Binding a mixed nonpolar and charged surface on a PadR regulator

A surface that mixes nonpolar and charged groups poses a chemical problem: covering the nonpolar groups is favorable, but taking water away from the charges is costly unless they find new partners. This site on a bacterial PadR family transcriptional regulator was such a surface, with tyrosine, leucine and proline lying among lysine, arginine and glutamate.

Target sequence: MSLRSQLLKGILEGCILAIISRNAVYGYELSVKLQEYGLTVSEGSIYPILLRLQKEKLIRGEMKKSPSGPNRKYYFLTEEGAQALEDFQKNWEEIKPPVDSLLRKETDHAQERNDQVE

The binder was an 80-residue minibinder that met the target mainly through its second and third helices.

Starting sequence: MSEKVRRFKRKYLPKLDEIERLAKLIKDPEDREIMLVPVAYFKSRLENIDDSTLDRELARQADGIEALHKAVVEQLKKEQ

Co-folded model of the target and the binder:
Amino acid sequence: MSLRSQLLKGILEGCILAIISRNAVYGYELSVKLQEYGLTVSEGSIYPILLRLQKEKLIRGEMKKSPSGPNRKYYFLTEEGAQALEDFQKNWEEIKPPVDSLLRKETDHAQERNDQVE
Amino acid sequence: MSEKVRRFKRKYLPKLDEIERLAKLIKDPEDREIMLVPVAYFKSRLENIDDSTLDRELARQADGIEALHKAVVEQLKKEQ
Repeated sequence: MSLRSQLLKGILEGCILAIISRNAVYGYELSVKLQEYGLTVSEGSIYPILLRLQKEKLIRGEMKKSPSGPNRKYYFLTEEGAQALEDFQKNWEEIKPPVDSLLRKETDHAQERNDQVE
Repeated sequence: MSEKVRRFKRKYLPKLDEIERLAKLIKDPEDREIMLVPVAYFKSRLENIDDSTLDRELARQADGIEALHKAVVEQLKKEQ
């Protein structure tokens, strides 16, 4: 698993909880919403996350009939899911600023580890 | 329809049929529903590809179908 995929895996769960907290959504909408925020992911990668969130009782779903297409499963946060989202938000607020500080300065000059460094 | 589109459908329609068959074996009805809904979605999208569909969109559909396949297999393993 690539480093980007590892980072996304930890972030996507919280992002999906946040989207669900704002409106009842179905799986296709999650992919579209993530892309609108610049977090493009494979649409099929979302469903393993939804399965885990449902098994952990962080979300629940309801099937709704569609008059003109496949039936849709809409997702809602549970009380436990709302708490998990709050915990994620707190942790993110603690982690993000120092990481941004390190990465912004490091990429500017960093380090040029070119031939002369050895 | 172009050979690219025909070849893509020939590869992934049977894959989606197999994913659907496997998902129907999931015992928990809520878990089964989570997996079957996206099968129908991917089938609908596959029916709508044509010669104007970008290669990166085909790649995204392929990646999504493969990820769903893995998810269904893993869920069946967990139920054993």

All structures and binding outcomes described here were computed, and none was measured in an experiment. Each design added one mutation to the working design, meaning the highest-scoring sequence up to that point, and was compared with it.

1. Y41W enlarged an aromatic residue in the binder's second helix, where Tyr41 had rested against target Tyr28. The design scored far above the start and became the working design. Trp41 lay against target Pro70 and Arg72 and hydrogen-bonded to the backbone of target Asn71. Elsewhere, binder Ile34 gained contact with target Tyr47, while binder Met35 left target Leu51. The indole probably helped by engaging a stretch of the target that tyrosine had missed.

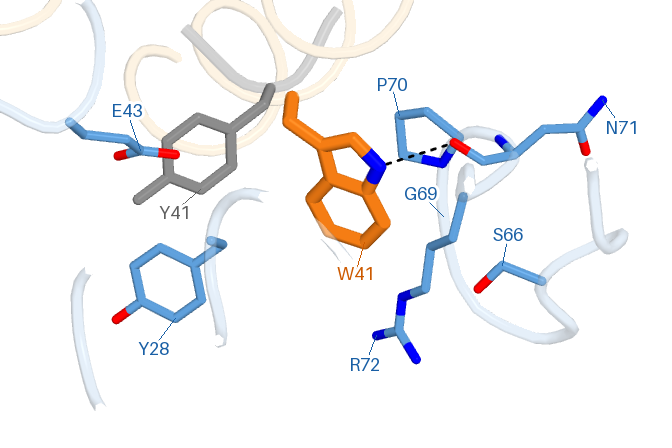
Y41W is shown near target Tyr28, Pro70, Asn71 and Arg72, with the old side chain gray, the new one orange and target residues blue. In every panel, a dashed line is a polar contact in that particular model; the text goes by what most predictions agree on, which may be fewer bonds.

2. D31A removed a carboxylate from the second helix, where Asp31 had touched target Leu51 and formed a salt bridge with target Lys55. The mutation was predicted to boost binding greatly and was carried forward alongside Y41W. Ala31 kept the leucine contact, and binder Glu30 now paired with the lysine, although contacts from binder Ile34 to target Gln54 and from binder Gln75 to target Leu51 lapsed. A methyl group likely suited the leucine better than a charge did, particularly with a neighbor supplying the salt bridge.

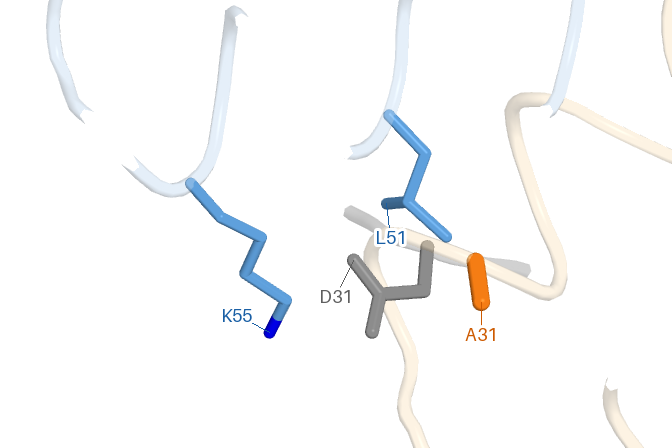
D31A is shown beside target Leu51 and Lys55.

3. A71L placed a larger, branched side chain in the third helix, where Ala71 had sat against target Pro48. This design was far inferior by the score. Leu71 still met the proline, but binder Met35 lost it, binder Ile34 lost target Lys73, and the backbone hydrogen bond between binder Asp63 and target Ser42 disappeared. Such scattered losses suggested that the extra bulk held the surfaces apart.

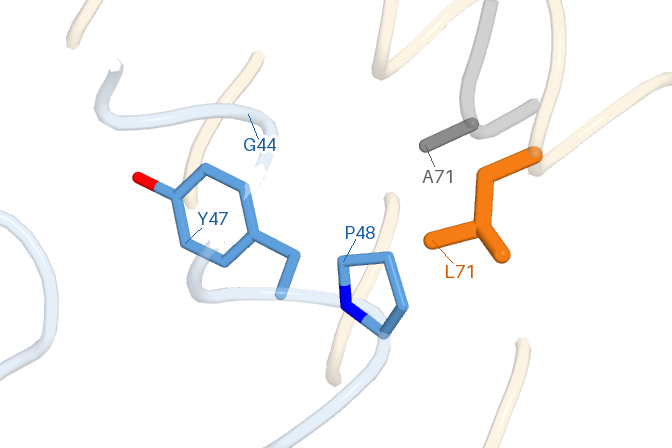
A71L is shown with target Gly44, Tyr47 and Pro48.

4. A31W replaced the second-helix alanine that touched target Leu51 with the largest aromatic side chain. It scored far below the working design. The binder could not be placed reliably on the target, so no new contacts could be assigned. The indole may simply have been too large for the space.

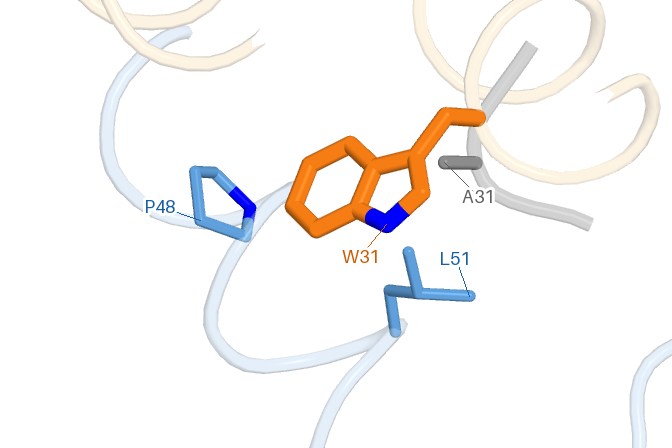
A31W is shown near target Pro48 and Leu51.

5. L68P changed a third-helix leucine that had only grazed target Gly44 and Tyr47. The mutation was predicted to diminish binding severely, and the modelled complex had no dependable arrangement. Proline lacks the amide hydrogen used in helical hydrogen bonding, so it plausibly distorted the helix, and the leucine may also have supported the binder's own fold.

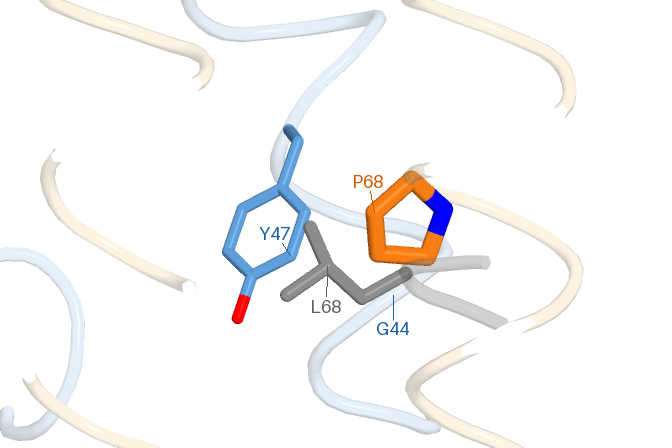
L68P is shown alongside target Gly44 and Tyr47.

6. E33I made a second-helix position nonpolar. Glu33 had lain against target Met63 and Lys73, forming a salt bridge with the latter. The design scored below the working design. Ile33 made only marginal contact with the lysine, so the shorter, uncharged side chain apparently gave up an ion pair without covering useful surface in return.

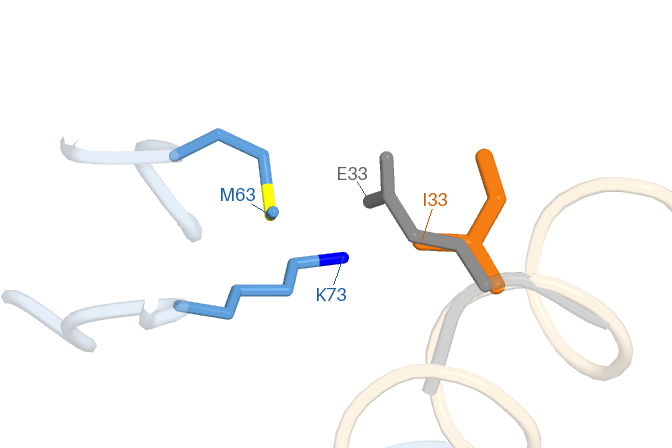
E33I is shown with target Met63 and Lys73.

7. P38Y exchanged a proline in the second helix, which had rested on target Tyr47, for tyrosine. By the score, the result was far inferior. Tyr38 reached target Tyr28, Tyr47 and Leu50 and hydrogen-bonded to the backbone of target Gly27, and binder Trp41 also reached Tyr28. However, binder Glu30 lost target Gln54 and Lys55, and binder Ile34 lost target Tyr47. The large ring seemed to make its contacts at the expense of the surrounding fit.

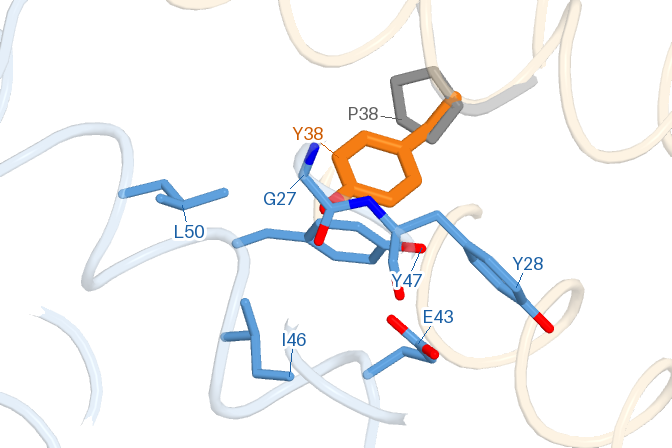
P38Y is shown among target Gly27, Tyr28, Tyr47 and Leu50.

8. W41Y restored the starting tyrosine, now with Ala31 present, in place of the tryptophan that contacted target Pro70, Asn71 and Arg72. The reversal was predicted to diminish binding. Tyr41 returned to target Tyr28 and made none of those contacts, which supported the inference that this position was more useful when it engaged the region around Arg72.

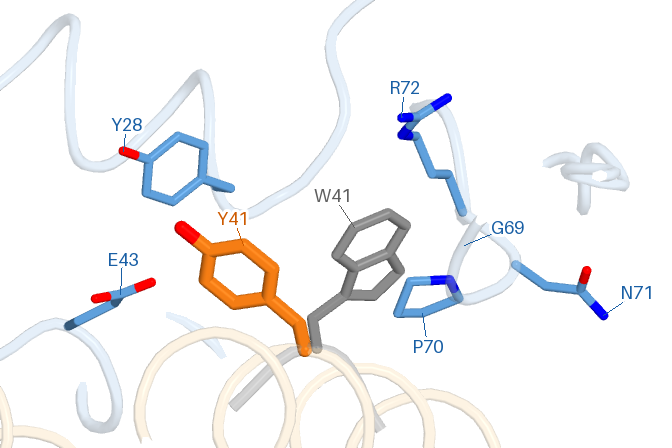
W41Y is shown with target Tyr28, Pro70, Asn71 and Arg72.

9. P38E put a flexible, acidic side chain where binder Pro38 had met target Tyr47. The design scored far below the working design. Glu38 still touched the tyrosine, but the binder shifted. Its Trp41, Phe42 and Ala67 gained target Tyr26, Tyr28 and Glu43, respectively, while its Glu30 no longer rested on target Lys55, nor its Glu33 on target Met63 and Lys73. A carboxylate was probably a poor substitute for a compact nonpolar ring against this aromatic surface.

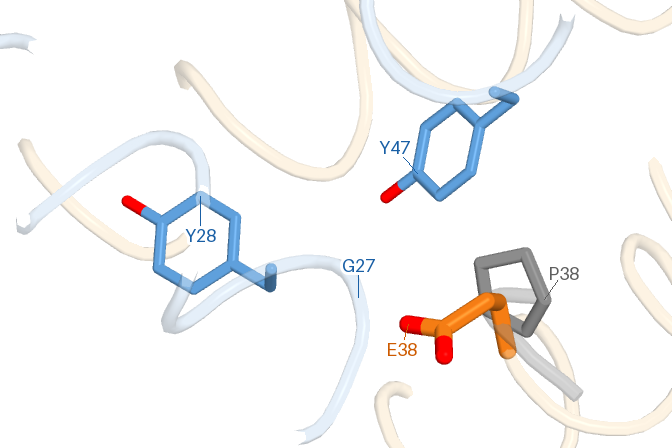
P38E is shown near target Gly27, Tyr28 and Tyr47.

10. F42W enlarged the second-helix aromatic residue that lay against target Glu43. It scored about level with the working design, and Phe42 was retained. Trp42 kept the glutamate contact and added target Gly44. There appeared to be room for a larger ring, though filling it brought no clear benefit.

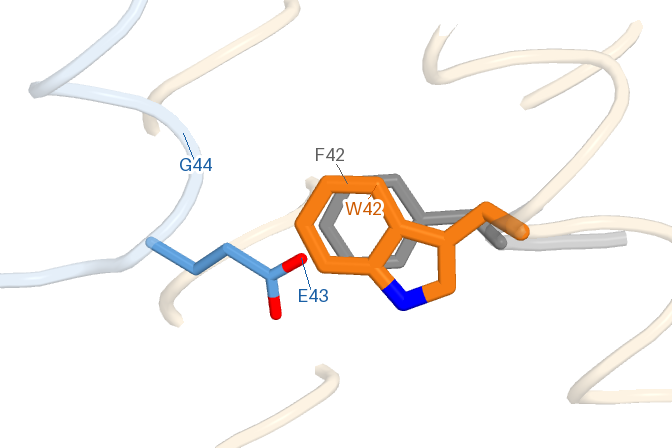
F42W is shown beside target Glu43 and Gly44.

11. P38W substituted an indole for the binder proline next to target Tyr47. This mutation was predicted to diminish binding sharply. Trp38 spread over target Gly27, Tyr28, Glu43 and Tyr47, and binder Trp41 and Ala71 gained Tyr28 and Tyr47, respectively. Meanwhile, binder Ile34 lost target Lys73, binder Met35 lost target Pro48, and Trp41 lost target Pro70. As with tyrosine, added bulk likely disturbed the neighbors, and proline's effect on the shape of the helix may also have mattered.

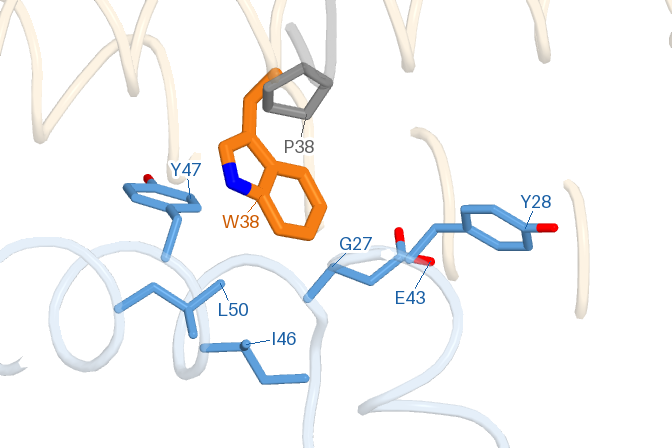
P38W is shown among target Gly27, Tyr28, Glu43 and Tyr47.

12. A31S added a hydroxyl to the small binder side chain facing target Leu51. The design was far inferior by the score. Ser31 maintained that contact, but binder Glu30 no longer lay against target Lys55. This modest change hardly explained the size of the drop. One possibility was that serine, like aspartate, paid a price for holding a polar group against leucine.

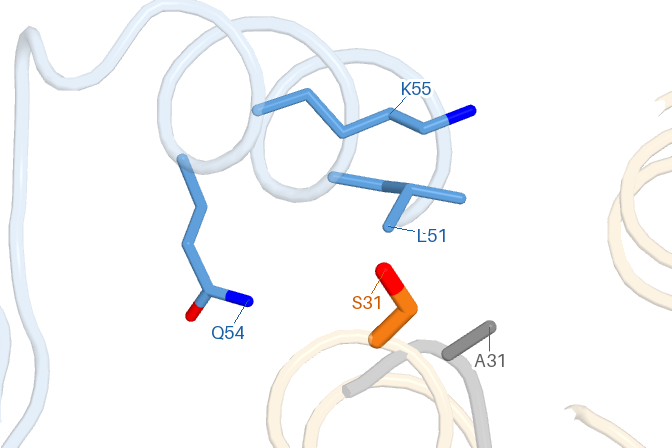
A31S is shown with target Leu51, Gln54 and Lys55.

13. A67T introduced a branched, hydroxyl-bearing residue into the third helix, where Ala67 had touched target Gly44 and Ser45. Predicted binding was essentially unchanged, so the alanine stayed. Thr67 contacted target Ser42 and Gly44 and hydrogen-bonded to the glycine's backbone. Binder Asp63 and Gly64 lost their backbone hydrogen bonds with Ser42, although Asp63 formed a different hydrogen bond to it. The gains and losses seemed to cancel.

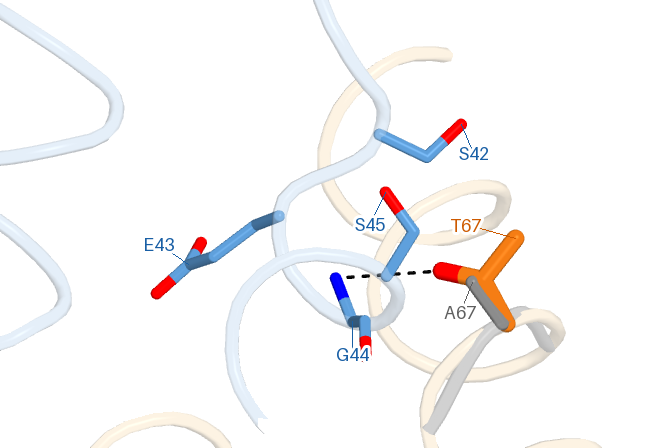
A67T is shown near target Ser42, Gly44 and Ser45.

14. S44A removed the hydroxyl from a second-helix serine that touched target Pro70. The design scored about the same as the working design and was not carried forward. Ala44 met the same proline, suggesting that the hydroxyl had contributed little.

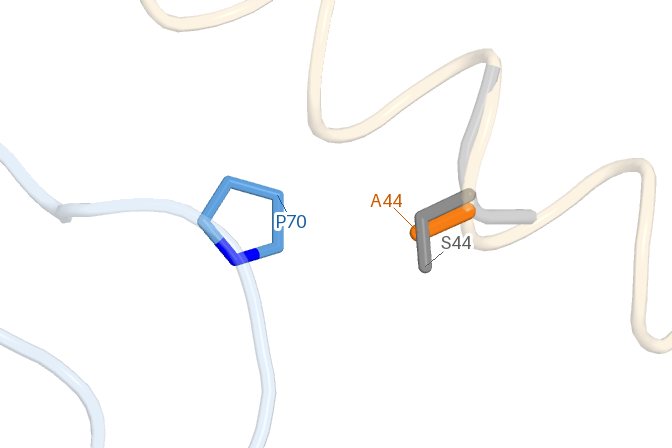
S44A is shown beside target Pro70.

15. R45Y replaced a second-helix arginine that had lain along target Tyr28 and formed a salt bridge with target Glu43. The result scored far below the working design. Tyr45 found no lasting partner on the target. Backbone hydrogen bonds also vanished between binder Trp41 and target Asn71, and between binder Asp63 and Gly64 and target Ser42. Arginine's reach and positive charge probably helped to hold both helices in position.

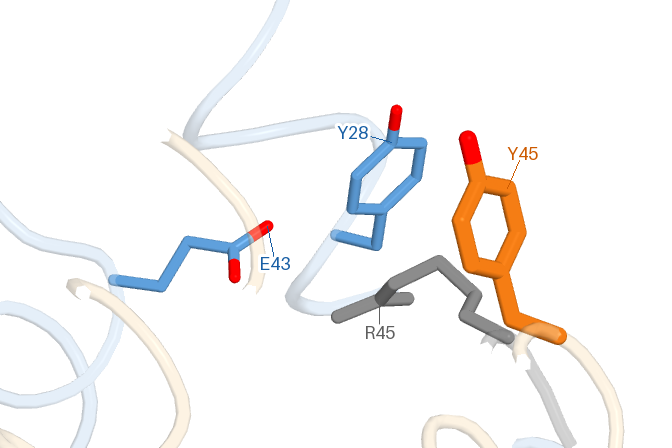
R45Y is shown with target Tyr28 and Glu43.

16. I34L moved the branch point of a second-helix side chain that contacted target Tyr47, Leu51 and Lys73. The mutation was predicted to diminish binding greatly. Leu34 kept the tyrosine and leucine contacts but touched target Leu50 instead of Lys73, and binder Glu33 also ceased to rest against that lysine. Since the two isomers have similar size and polarity, shape was the likely cause.

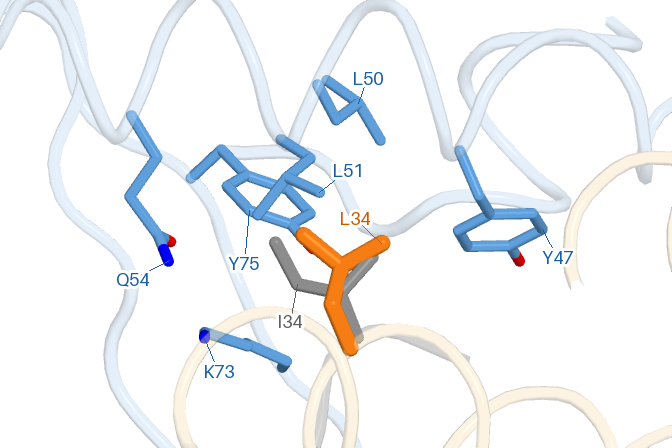
I34L is shown among target Tyr47, Leu50, Leu51 and Lys73.

17. A71M put a long, flexible side chain in place of the third-helix alanine adjoining target Pro48. By the score, this design was far inferior. Met71 retained the proline contact, while binder Met35 lost it, binder Ala67 lost target Ser45, and binder Glu30 no longer lay against target Lys55. Together with the leucine result, this suggested a gap too narrow for a large residue, whether branched or not.

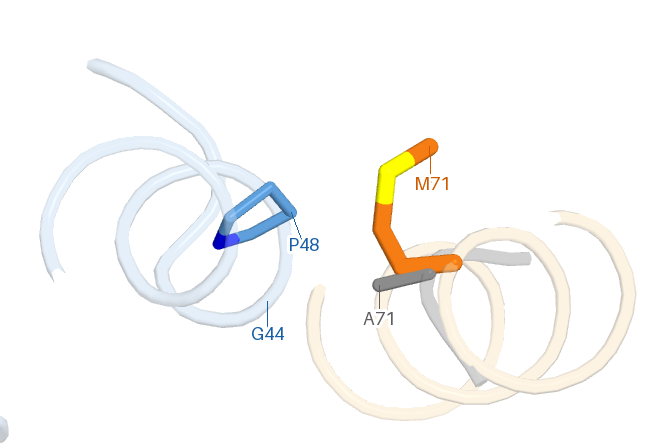
A71M is shown near target Gly44 and Pro48.

18. W41D placed a short, acidic residue where binder Trp41 had covered target Pro70 and Arg72 and hydrogen-bonded to the backbone of target Asn71. It scored above the working design and replaced it. Asp41 formed a salt bridge with Arg72, binder Val37 also reached that arginine, and binder Ile34 regained target Gln54. These gains apparently outweighed both the lost indole contacts and the nearby like charge of target Glu43. Aspartate and tryptophan each engaged Arg72, which may explain why such different residues both scored above tyrosine.

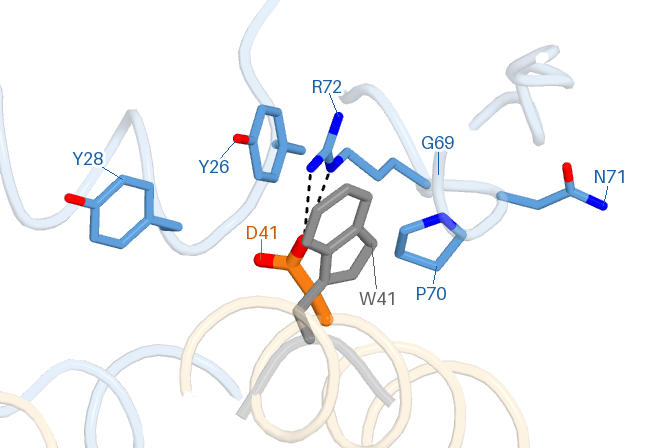
W41D is shown with target Pro70, Asn71 and Arg72.

The best design overall carried D31A and Y41D relative to the start. It scored far above the starting design, and its interface was predicted with confidence.

Final sequence: MSEKVRRFKRKYLPKLDEIERLAKLIKDPEAREIMLVPVADFKSRLENIDDSTLDRELARQADGIEALHKAVVEQLKKEQ

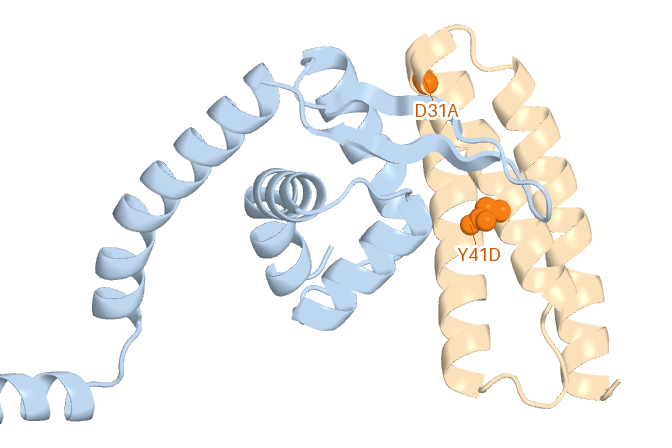
The whole final complex is shown with the target pale blue, the binder pale orange and the side chains that differ from the start as orange spheres.

The predictions favored a closely fitted nonpolar center over target Tyr47, Pro48 and Leu51. On the binder, this meant small, nonpolar alanines at positions 31 and 71, the particular branching of Ile34, and the compact ring of Pro38. Around that center they favored complementary charges: binder Glu33 with target Lys73, binder Asp41 with target Arg72, and binder Arg45 with target Glu43. Binder Asp28 and Glu30 also paired with target Lys55, although neither was tested by mutation. Binder positions 42, 44 and 67 each tolerated the one modest substitution tried.

The changes to avoid, according to the predictions, were added bulk at binder positions 31, 38 and 71, a polar group at 31, an acid at 38, leucine at 34, proline at 68, and loss of the salt bridges at 33 and 45. Side chains that preserved their neighbors' fit and met a nearby opposite charge were generally favored over those that merely touched more of the target.